The starting design is a 67-residue minibinder, two helices joined by a short loop, set against the mostly helical surface of a bacterial 4-vinyl reductase (4VR) domain-containing protein. Every structure and every verdict on binding here comes from computation, not experiment.

Target: MISCTEFIPVYSELFIFLEQQGGKTAVIRFWEHLSDSFLTNLRDLVARKGLAGCYEYWSHTLSDEAADFKMSLDEDSHVFTIEMRRCPSKGRLLEEKSSKIYPDYCLHCDILYRRVLEPLGYEYHIDLSNSGDARCKLVVSEISIKSKAMYNQQE

Starting design: DDDDDDDDGEKFFKKIKKIYGKRIKFILDFLEEEGIYDKKDVKKLMKRLEKIKLRALKKTYKKIKNN

Predicted complex (target, then binder):
Amino acid sequence: MISCTEFIPVYSELFIFLEQQGGKTAVIRFWEHLSDSFLTNLRDLVARKGLAGCYEYWSHTLSDEAADFKMSLDEDSHVFTIEMRRCPSKGRLLEEKSSKIYPDYCLHCDILYRRVLEPLGYEYHIDLSNSGDARCKLVVSEISIKSKAMYNQQE
Amino acid sequence: DDDDDDDDGEKFFKKIKKIYGKRIKFILDFLEEEGIYDKKDVKKLMKRLEKIKLRALKKTYKKIKNN
């Protein structure tokens, strides 16, 4: 997530400009550029530690931002979950009355983290249905040997 | 500025990047690489984004001072 307080409204207005000038494709390209440039720590942690790397990364980011969240790592099922009850990025954007809000602002969290995690062999899902209230839920899971075989047979 | 044909976009982005800090330069790098954005619109955008950034910084400073 975009977490630098003074840049949250900056990026929101940038995304509006990008969509106006180059469509949703321009916004997605910028999110990919953002992911490649600023998520090397997440990539390195997950490459070294797997889902424990997710736990370490988001423990630091979310605690430092005074987020309201619940986070779990189930080592038996290989599932990492964040329930975001007050996202510090979207929440601060909603509090910023002098800046325009990009309607799909929270979609950057889908593109940013998916772009890191899927190449490392993880499934990534984010539920943005409550993003208007600065709420979301993200799930990162490993593909087990059994689940991977079932997935391949579905093709 | 007088030899604008082949490197006009490159000279423009080089000059405007000197004015701004690292994070704004990051945005400008993207806009330059995409190559579809009008320079006048880019200048107007950068002024708007800097104003937003400064306003957000002032709010953060007031919160720290009051706590």

The binder's first helix lays Ile24, Phe26, Ile27 and Phe30 across a hydrophobic stretch of the target that includes Phe7, Leu14, Phe30 and Phe38 (both chains have a Phe30). The binder's loop rests Tyr37 near target Phe17, and its second helix runs along target Val10, Glu13 and Glu6. Each mutant is compared with the parent sequence, the best design up to that point, and all swaps are in the binder.

## Mutant 1: Leu57→Pro

With Leu57→Pro, in the second helix, predicted affinity is lower. The leucine leans on target Glu6, whereas proline makes no lasting contact, and the binder's Lys53 also lets go of target Glu6 and Phe7. Proline cannot donate a backbone hydrogen bond, so it probably disturbs the helix. The starting design remains the parent sequence.

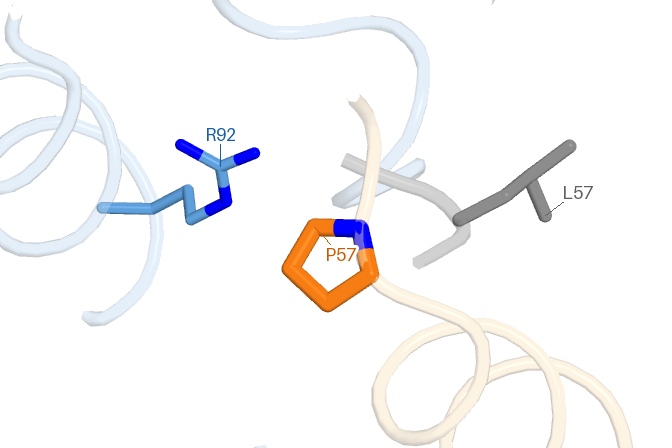
Leu57→Pro near target Arg92, with the old binder laid onto the new pose, the old side chain in gray, the new one in orange and the target in blue. Here and below, any dashes link polar atoms that lie close in one sampled model; the text goes by what most predictions agree on, which may be fewer bonds.

## Mutant 2: Phe26→Ile

Phe26→Ile leaves predicted affinity about the same. From the first helix, the ring spreads over target Phe30, His33, Leu34, Ser37 and Phe38. Isoleucine holds on to Ser37 and Phe38 and adds a backbone hydrogen bond to His33, which may offset its shorter reach. The swap is not kept.

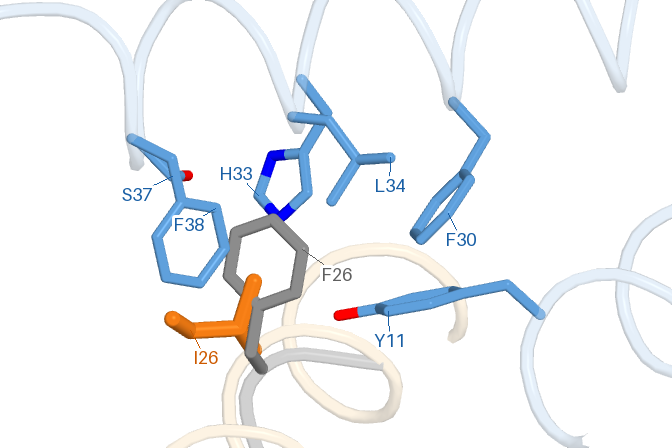
Phe26→Ile beside target Phe30, His33, Leu34, Ser37 and Phe38.

## Mutant 3: Asp2→Lys

Asp2→Lys outperforms the parent sequence in silico and is carried forward. Neither residue engages the target from this spot in the acidic N-terminal tail, so local contacts don't explain the gain. Elsewhere, binder Tyr20 meets target Phe7. Target Glu6 trades the binder's Lys53 and Leu57 for contact with Lys59 and a salt bridge to Lys63. Reversing a charge in the tail may shift how the binder settles.

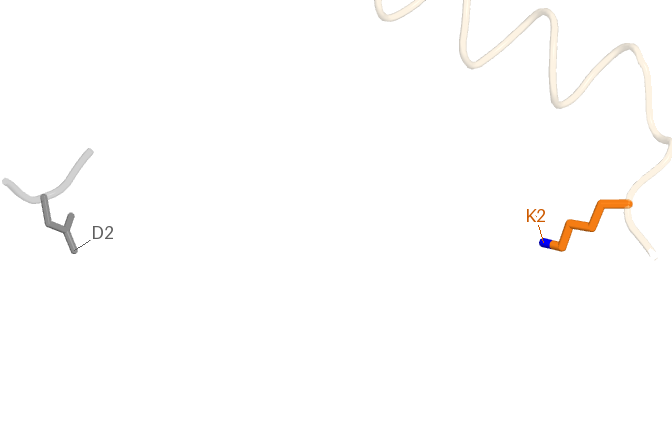
Asp2→Lys, with the old binder laid onto the new pose and no target residue near enough to draw.

## Mutant 4: Phe30→Ile, Glu34→Leu, Val42→Ala, Ile52→Gly

Together, Phe30→Ile, Glu34→Leu, Val42→Ala and Ile52→Gly underperform by a wide margin in silico, and the binder can no longer be placed reliably. In the parent sequence, binder Phe30 sits against target Arg29, Phe30 and His33, while Glu34 pairs with target Arg29. On the second helix, Val42 grazes target Phe17 and Ile52 covers target Pro9, Val10 and Glu13. Losing a ring, a charge and hydrophobic bulk at once could explain the drop, but no one swap can be blamed.

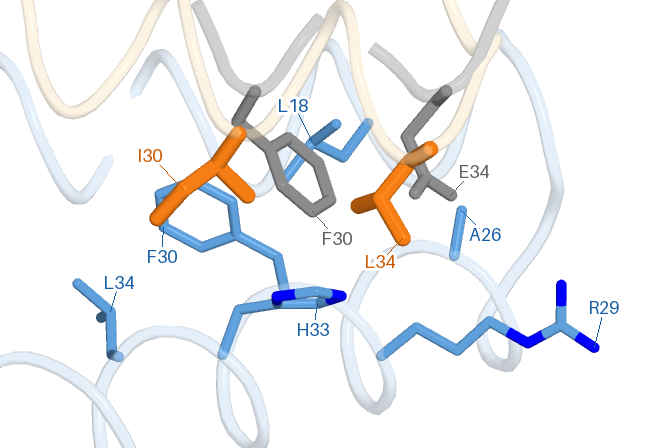
Phe30→Ile and Glu34→Leu facing target Arg29, Phe30 and His33.

## Mutant 5: Tyr20→Thr, Phe26→Tyr, Ile27→Met, Leu49→Val

Combining Tyr20→Thr, Phe26→Tyr, Ile27→Met and Leu49→Val makes predicted affinity much lower. On the first helix, Thr20 loses target Phe7, Tyr26 retains only target Ser37 and Phe38, and Met27 keeps target Leu14 while exchanging Tyr11 for Phe30. On the second, Val49 still touches target Val10, but the salt bridge from binder Lys59 to target Glu96 breaks. The cost may be spread over several sites, and the set is dropped.

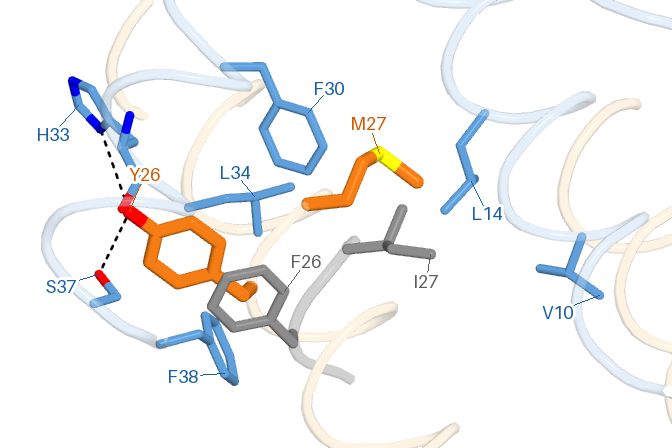
Phe26→Tyr and Ile27→Met among target Leu14, Phe30, Ser37 and Phe38.

## Mutant 6: Ile24→Val, Tyr37→Phe, Leu45→Met, Lys63→Arg

Ile24→Val, Tyr37→Phe, Leu45→Met and Lys63→Arg perform about as well as the parent sequence in silico. Each preserves the old residue's chemistry. Val24 still meets target Phe7, and Phe37 in the loop keeps target Phe17, Leu18 and Gln21, suggesting that the tyrosine hydroxyl adds little. Met45 stays on target Phe17 and extends to Glu13, while Arg63 maintains the salt bridge to target Glu6. None is adopted.

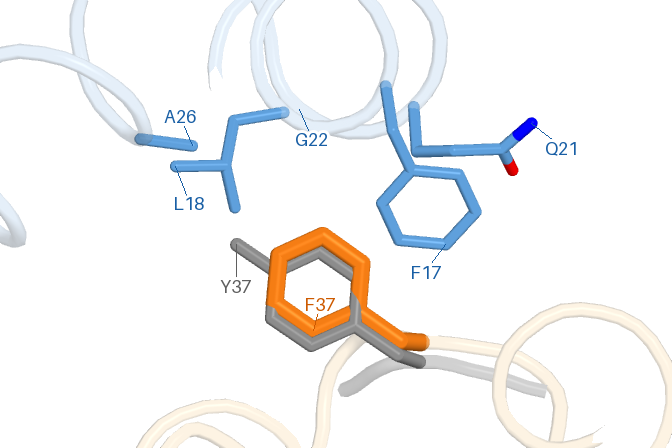
Tyr37→Phe next to target Phe17, Leu18 and Gln21.

## Mutant 7: Arg48→Lys

Predicted affinity is lower after Arg48→Lys. Both residues form a salt bridge from the second helix to target Glu13. Arginine also hydrogen-bonds to the backbone of target Ser98, whereas lysine loses that bond and ends up near the like-charged target Lys100. Binder Lys59 and Lys63 leave target Glu6 as well. Arginine's broad, forked head seems to offer more here than charge alone, and it stays.

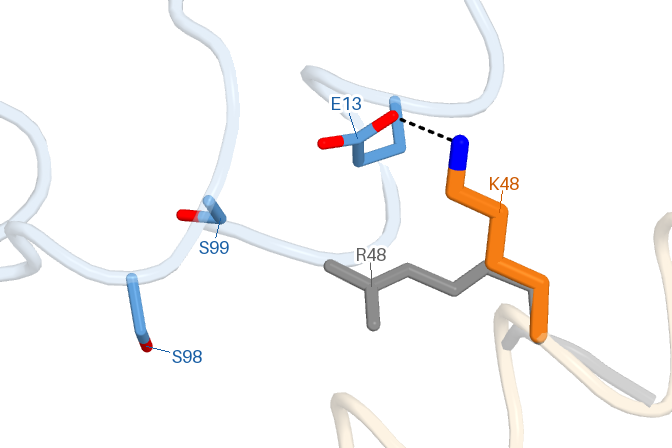
Arg48→Lys with target Glu13, Ser98 and Ser99.

## Mutant 8: Ile24→Ser

The Ile24→Ser mutant underperforms in silico. Isoleucine presses against target Phe7 from the first helix, but the small, polar serine does not. Binder Tyr20 also leaves that ring, and Lys59 and Lys63 release target Glu6. Since valine was tolerated in mutant 6, position 24 appears to need a hydrophobic side chain rather than isoleucine specifically. The swap is discarded.

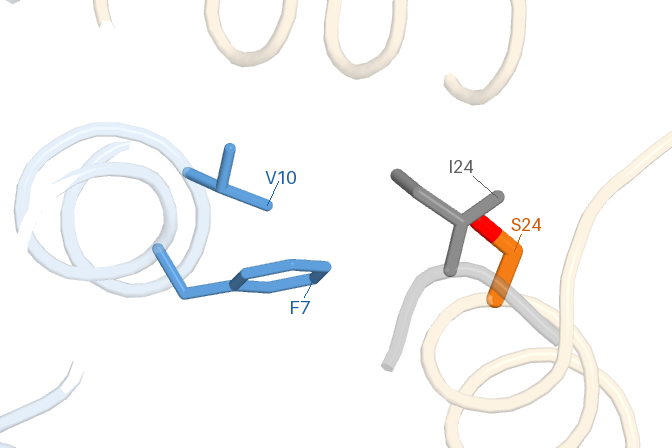
Ile24→Ser near target Phe7 and Val10.

## Mutant 9: Arg23→Leu, Phe26→Gln, Arg48→Lys, Lys59→Ile

Arg23→Leu, Phe26→Gln, Arg48→Lys and Lys59→Ile together give a lower predicted affinity. Leu23 moves from target Phe7 to Val10 and Tyr11, and the first helix seems to slide, with binder Ile16 and Ile19 now on that ring and Ile24 off it. Polar Gln26 keeps only target Phe38. Lys48 again holds target Glu13 but not Ser98, and Ile59 gives up target Glu6 and Glu96. Arg48→Lys was costly alone, so the others' shares are unclear. The parent sequence stands.

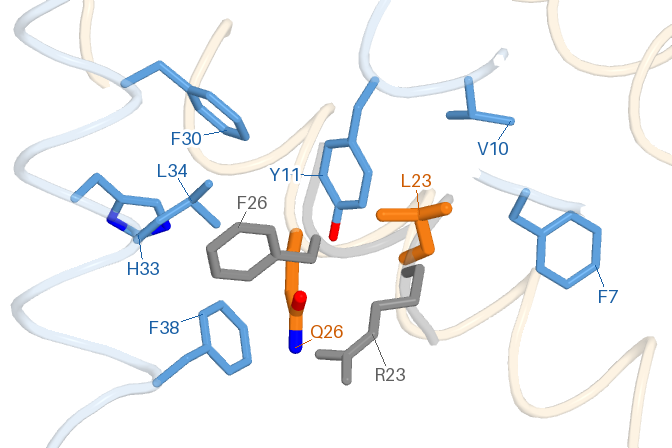
Phe26→Gln and Arg23→Leu with target Phe7, Val10, Tyr11 and Phe38.

## Mutant 10: Leu31→Gly

Leu31→Gly, on its own, leaves predicted affinity far lower. The leucine reaches from the first helix to target Leu14, and glycine has no side chain to do so. Binder Tyr37 loses target Gln21, Arg48 loses target Ser98, and Lys53 loses target Phe7. Such scattered effects suggest that a hydrophobic gap, perhaps with a floppier helix, unsettles the whole interface. Leu31 is retained.

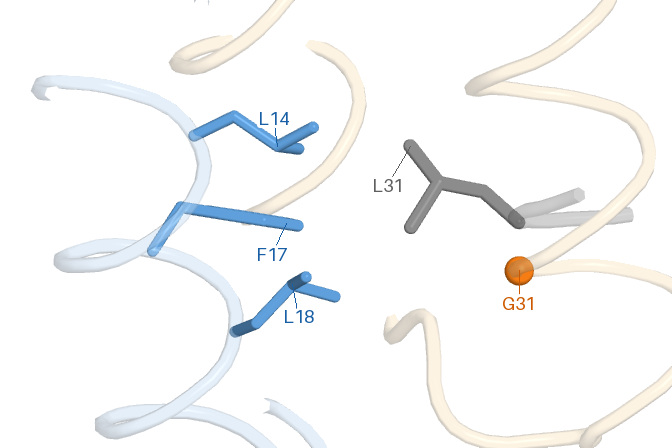
Leu31→Gly opposite target Leu14, Phe17 and Leu18.

## Mutant 11: Phe26→Met, Ile27→Gln, Arg48→Leu, Ile52→Met

With Phe26→Met, Ile27→Gln, Arg48→Leu and Ile52→Met, the design underperforms severely in silico, and no trustworthy arrangement of the complex emerges. Glutamine puts a polar group where Ile27 met target Tyr11 and Leu14. Leucine cannot reproduce Arg48's bonds to target Glu13 and Ser98, and flexible methionines replace the residues covering target Phe38 and Val10. Any of these could contribute, and all are set aside.

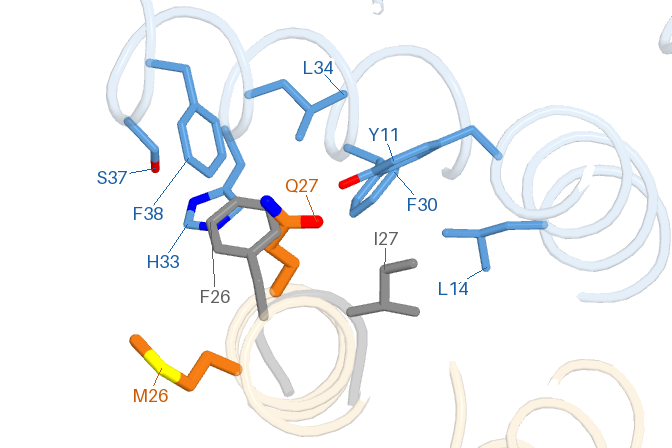
Ile27→Gln and Phe26→Met near target Tyr11, Leu14, Phe30 and Phe38.

## Mutant 12: Tyr20→Thr

Taken alone, Tyr20→Thr gives a lower predicted affinity. Threonine still touches target Phe7 from the first helix, but binder Lys59 and Lys63 part from target Glu6. A small side chain probably covers Phe7 less well than a ring, though that does not directly explain the losses on the other helix. Tyr20 stays.

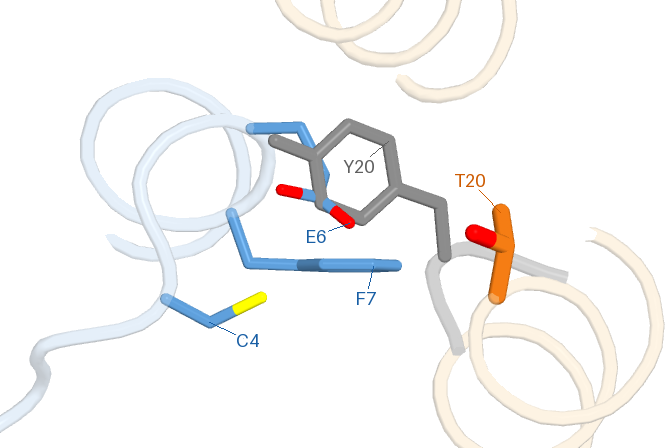
Tyr20→Thr beside target Cys4, Glu6 and Phe7.

## Mutant 13: Arg23→Lys, Phe30→Leu, Leu31→Ala, Lys53→Tyr

Predicted affinity is far lower for Arg23→Lys, Phe30→Leu, Leu31→Ala and Lys53→Tyr, with the binder's position too uncertain to read contacts from. In the parent sequence, Arg23 and Lys53 both touch target Phe7, binder Phe30 lies by target His33, and Leu31 meets target Leu14. Shrinking Leu31 is a suspect, given the glycine result, but the other swaps may matter too. Nothing carries over.

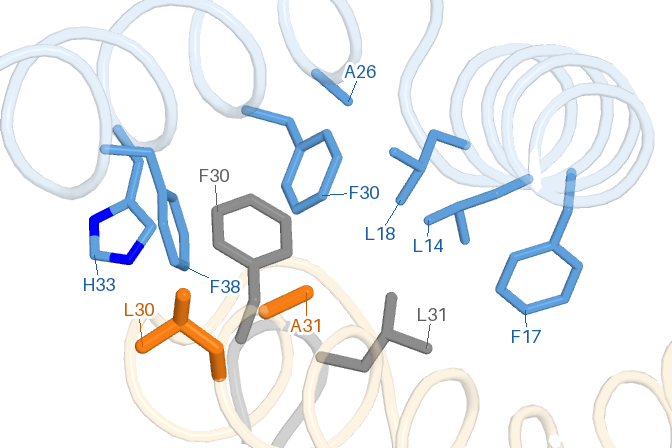
Phe30→Leu and Leu31→Ala facing target Leu14, Phe17, Phe30 and His33.

## Mutant 14: Arg23→His, Phe30→Met, Leu49→Phe, Arg55→Leu

In silico, Arg23→His, Phe30→Met, Leu49→Phe and Arg55→Leu underperform badly. His23 keeps target Phe7, adds Tyr11 and Phe38, and hydrogen-bonds to Tyr11, while Phe49 adds target Leu14 to Val10. However, Met30 loses target Arg29, Leu55 cannot make arginine's hydrogen bond to target Ser98, and binder Lys59 and Lys63 come off target Glu6. New contacts do not guarantee a better design, and this one is dropped.

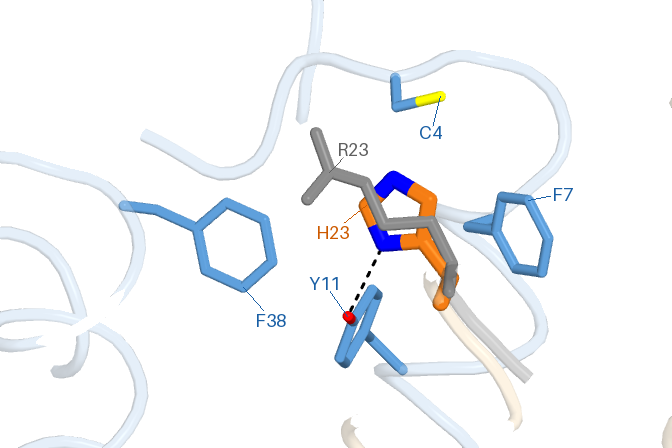
Arg23→His among target Cys4, Phe7, Tyr11 and Phe38.

## Mutant 15: Phe30→Trp, Leu45→Ile, Glu50→Thr, Lys59→Ile

Phe30→Trp, Leu45→Ile, Glu50→Thr and Lys59→Ile raise predicted affinity, making this the new parent sequence. Trp30 offers a larger ring to the same target Arg29, Phe30 and His33. Ile45 stays on target Phe17, and position 50 remains off the interface. Ile59 touches target Glu6 but forfeits the salt bridge to Glu96.

Elsewhere, binder Phe12 reaches target Ile2, Leu49 gains target Glu13 and Leu14, and Lys63 is no longer near the like-charged target Arg92. Broader hydrophobic contact and less repulsion are plausible causes, though the credit belongs to the set.

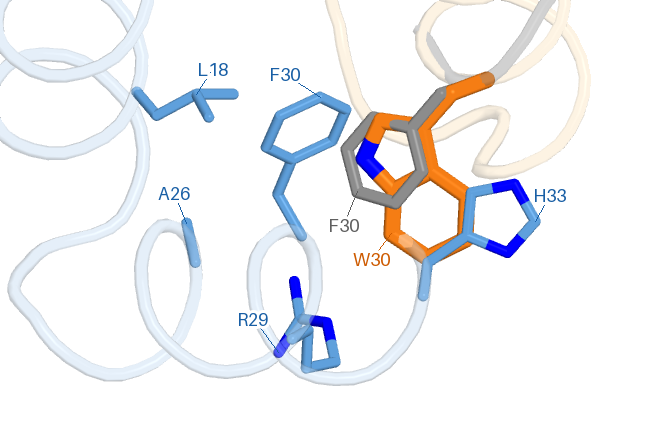
Phe30→Trp against target Arg29, Phe30 and His33.

## Mutant 16: Tyr20→Phe

Predicted affinity is essentially unchanged by Tyr20→Phe. Either ring lies against target Cys4 and Phe7, although binder Leu31 slips off target Phe17 in the mutant. Alongside the threonine result, this suggests that the ring matters more than the hydroxyl. The parent sequence is kept.

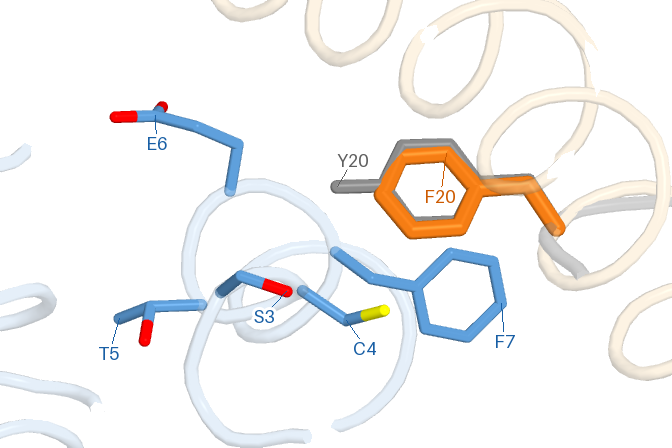
Tyr20→Phe alongside target Cys4 and Phe7.

## What this target wants

The best design overall is mutant 15, which carries Asp2→Lys, Phe30→Trp, Leu45→Ile, Glu50→Thr and Lys59→Ile. Its predicted affinity is far higher than the starting design's, and its interface is modelled with confidence.

Final design: DKDDDDDDGEKFFKKIKKIYGKRIKFILDWLEEEGIYDKKDVKKIMKRLTKIKLRALKITYKKIKNN

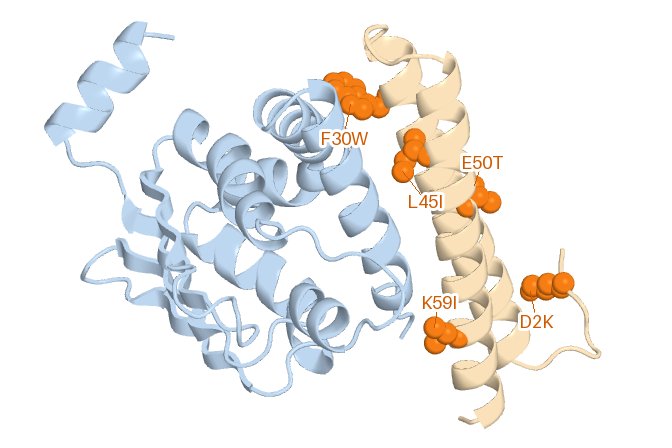
The whole final complex, with the target pale blue, the binder pale orange and the side chains that differ from the start as orange spheres.

The predictions favor a continuous hydrophobic face on the binder's first helix. That means a ring at position 20 and a branched hydrophobe at 24 for target Phe7, a bulky nonpolar residue at 26 toward target Phe38, and Ile27 and Leu31 over target Leu14 and Phe17. An aromatic at 30 appears to suit target Arg29, Phe30 and His33, though that position never changed alone. A ring at 37 and hydrophobes at 45, 49 and 52 extend the cover from target Phe17 to Val10.

At the edges, the predictions favor complementary charges, most clearly arginine over lysine at binder position 48 for target Glu13. The best design also pairs its Glu34, Arg55 and Lys63 with target Arg29, Glu96 and Glu6, respectively, and benefits, for unclear reasons, from lysine at position 2. What the predictions advise against is proline or glycine at the helical positions tried, and small or polar residues in place of the hydrophobic anchors at 20, 24 and 31.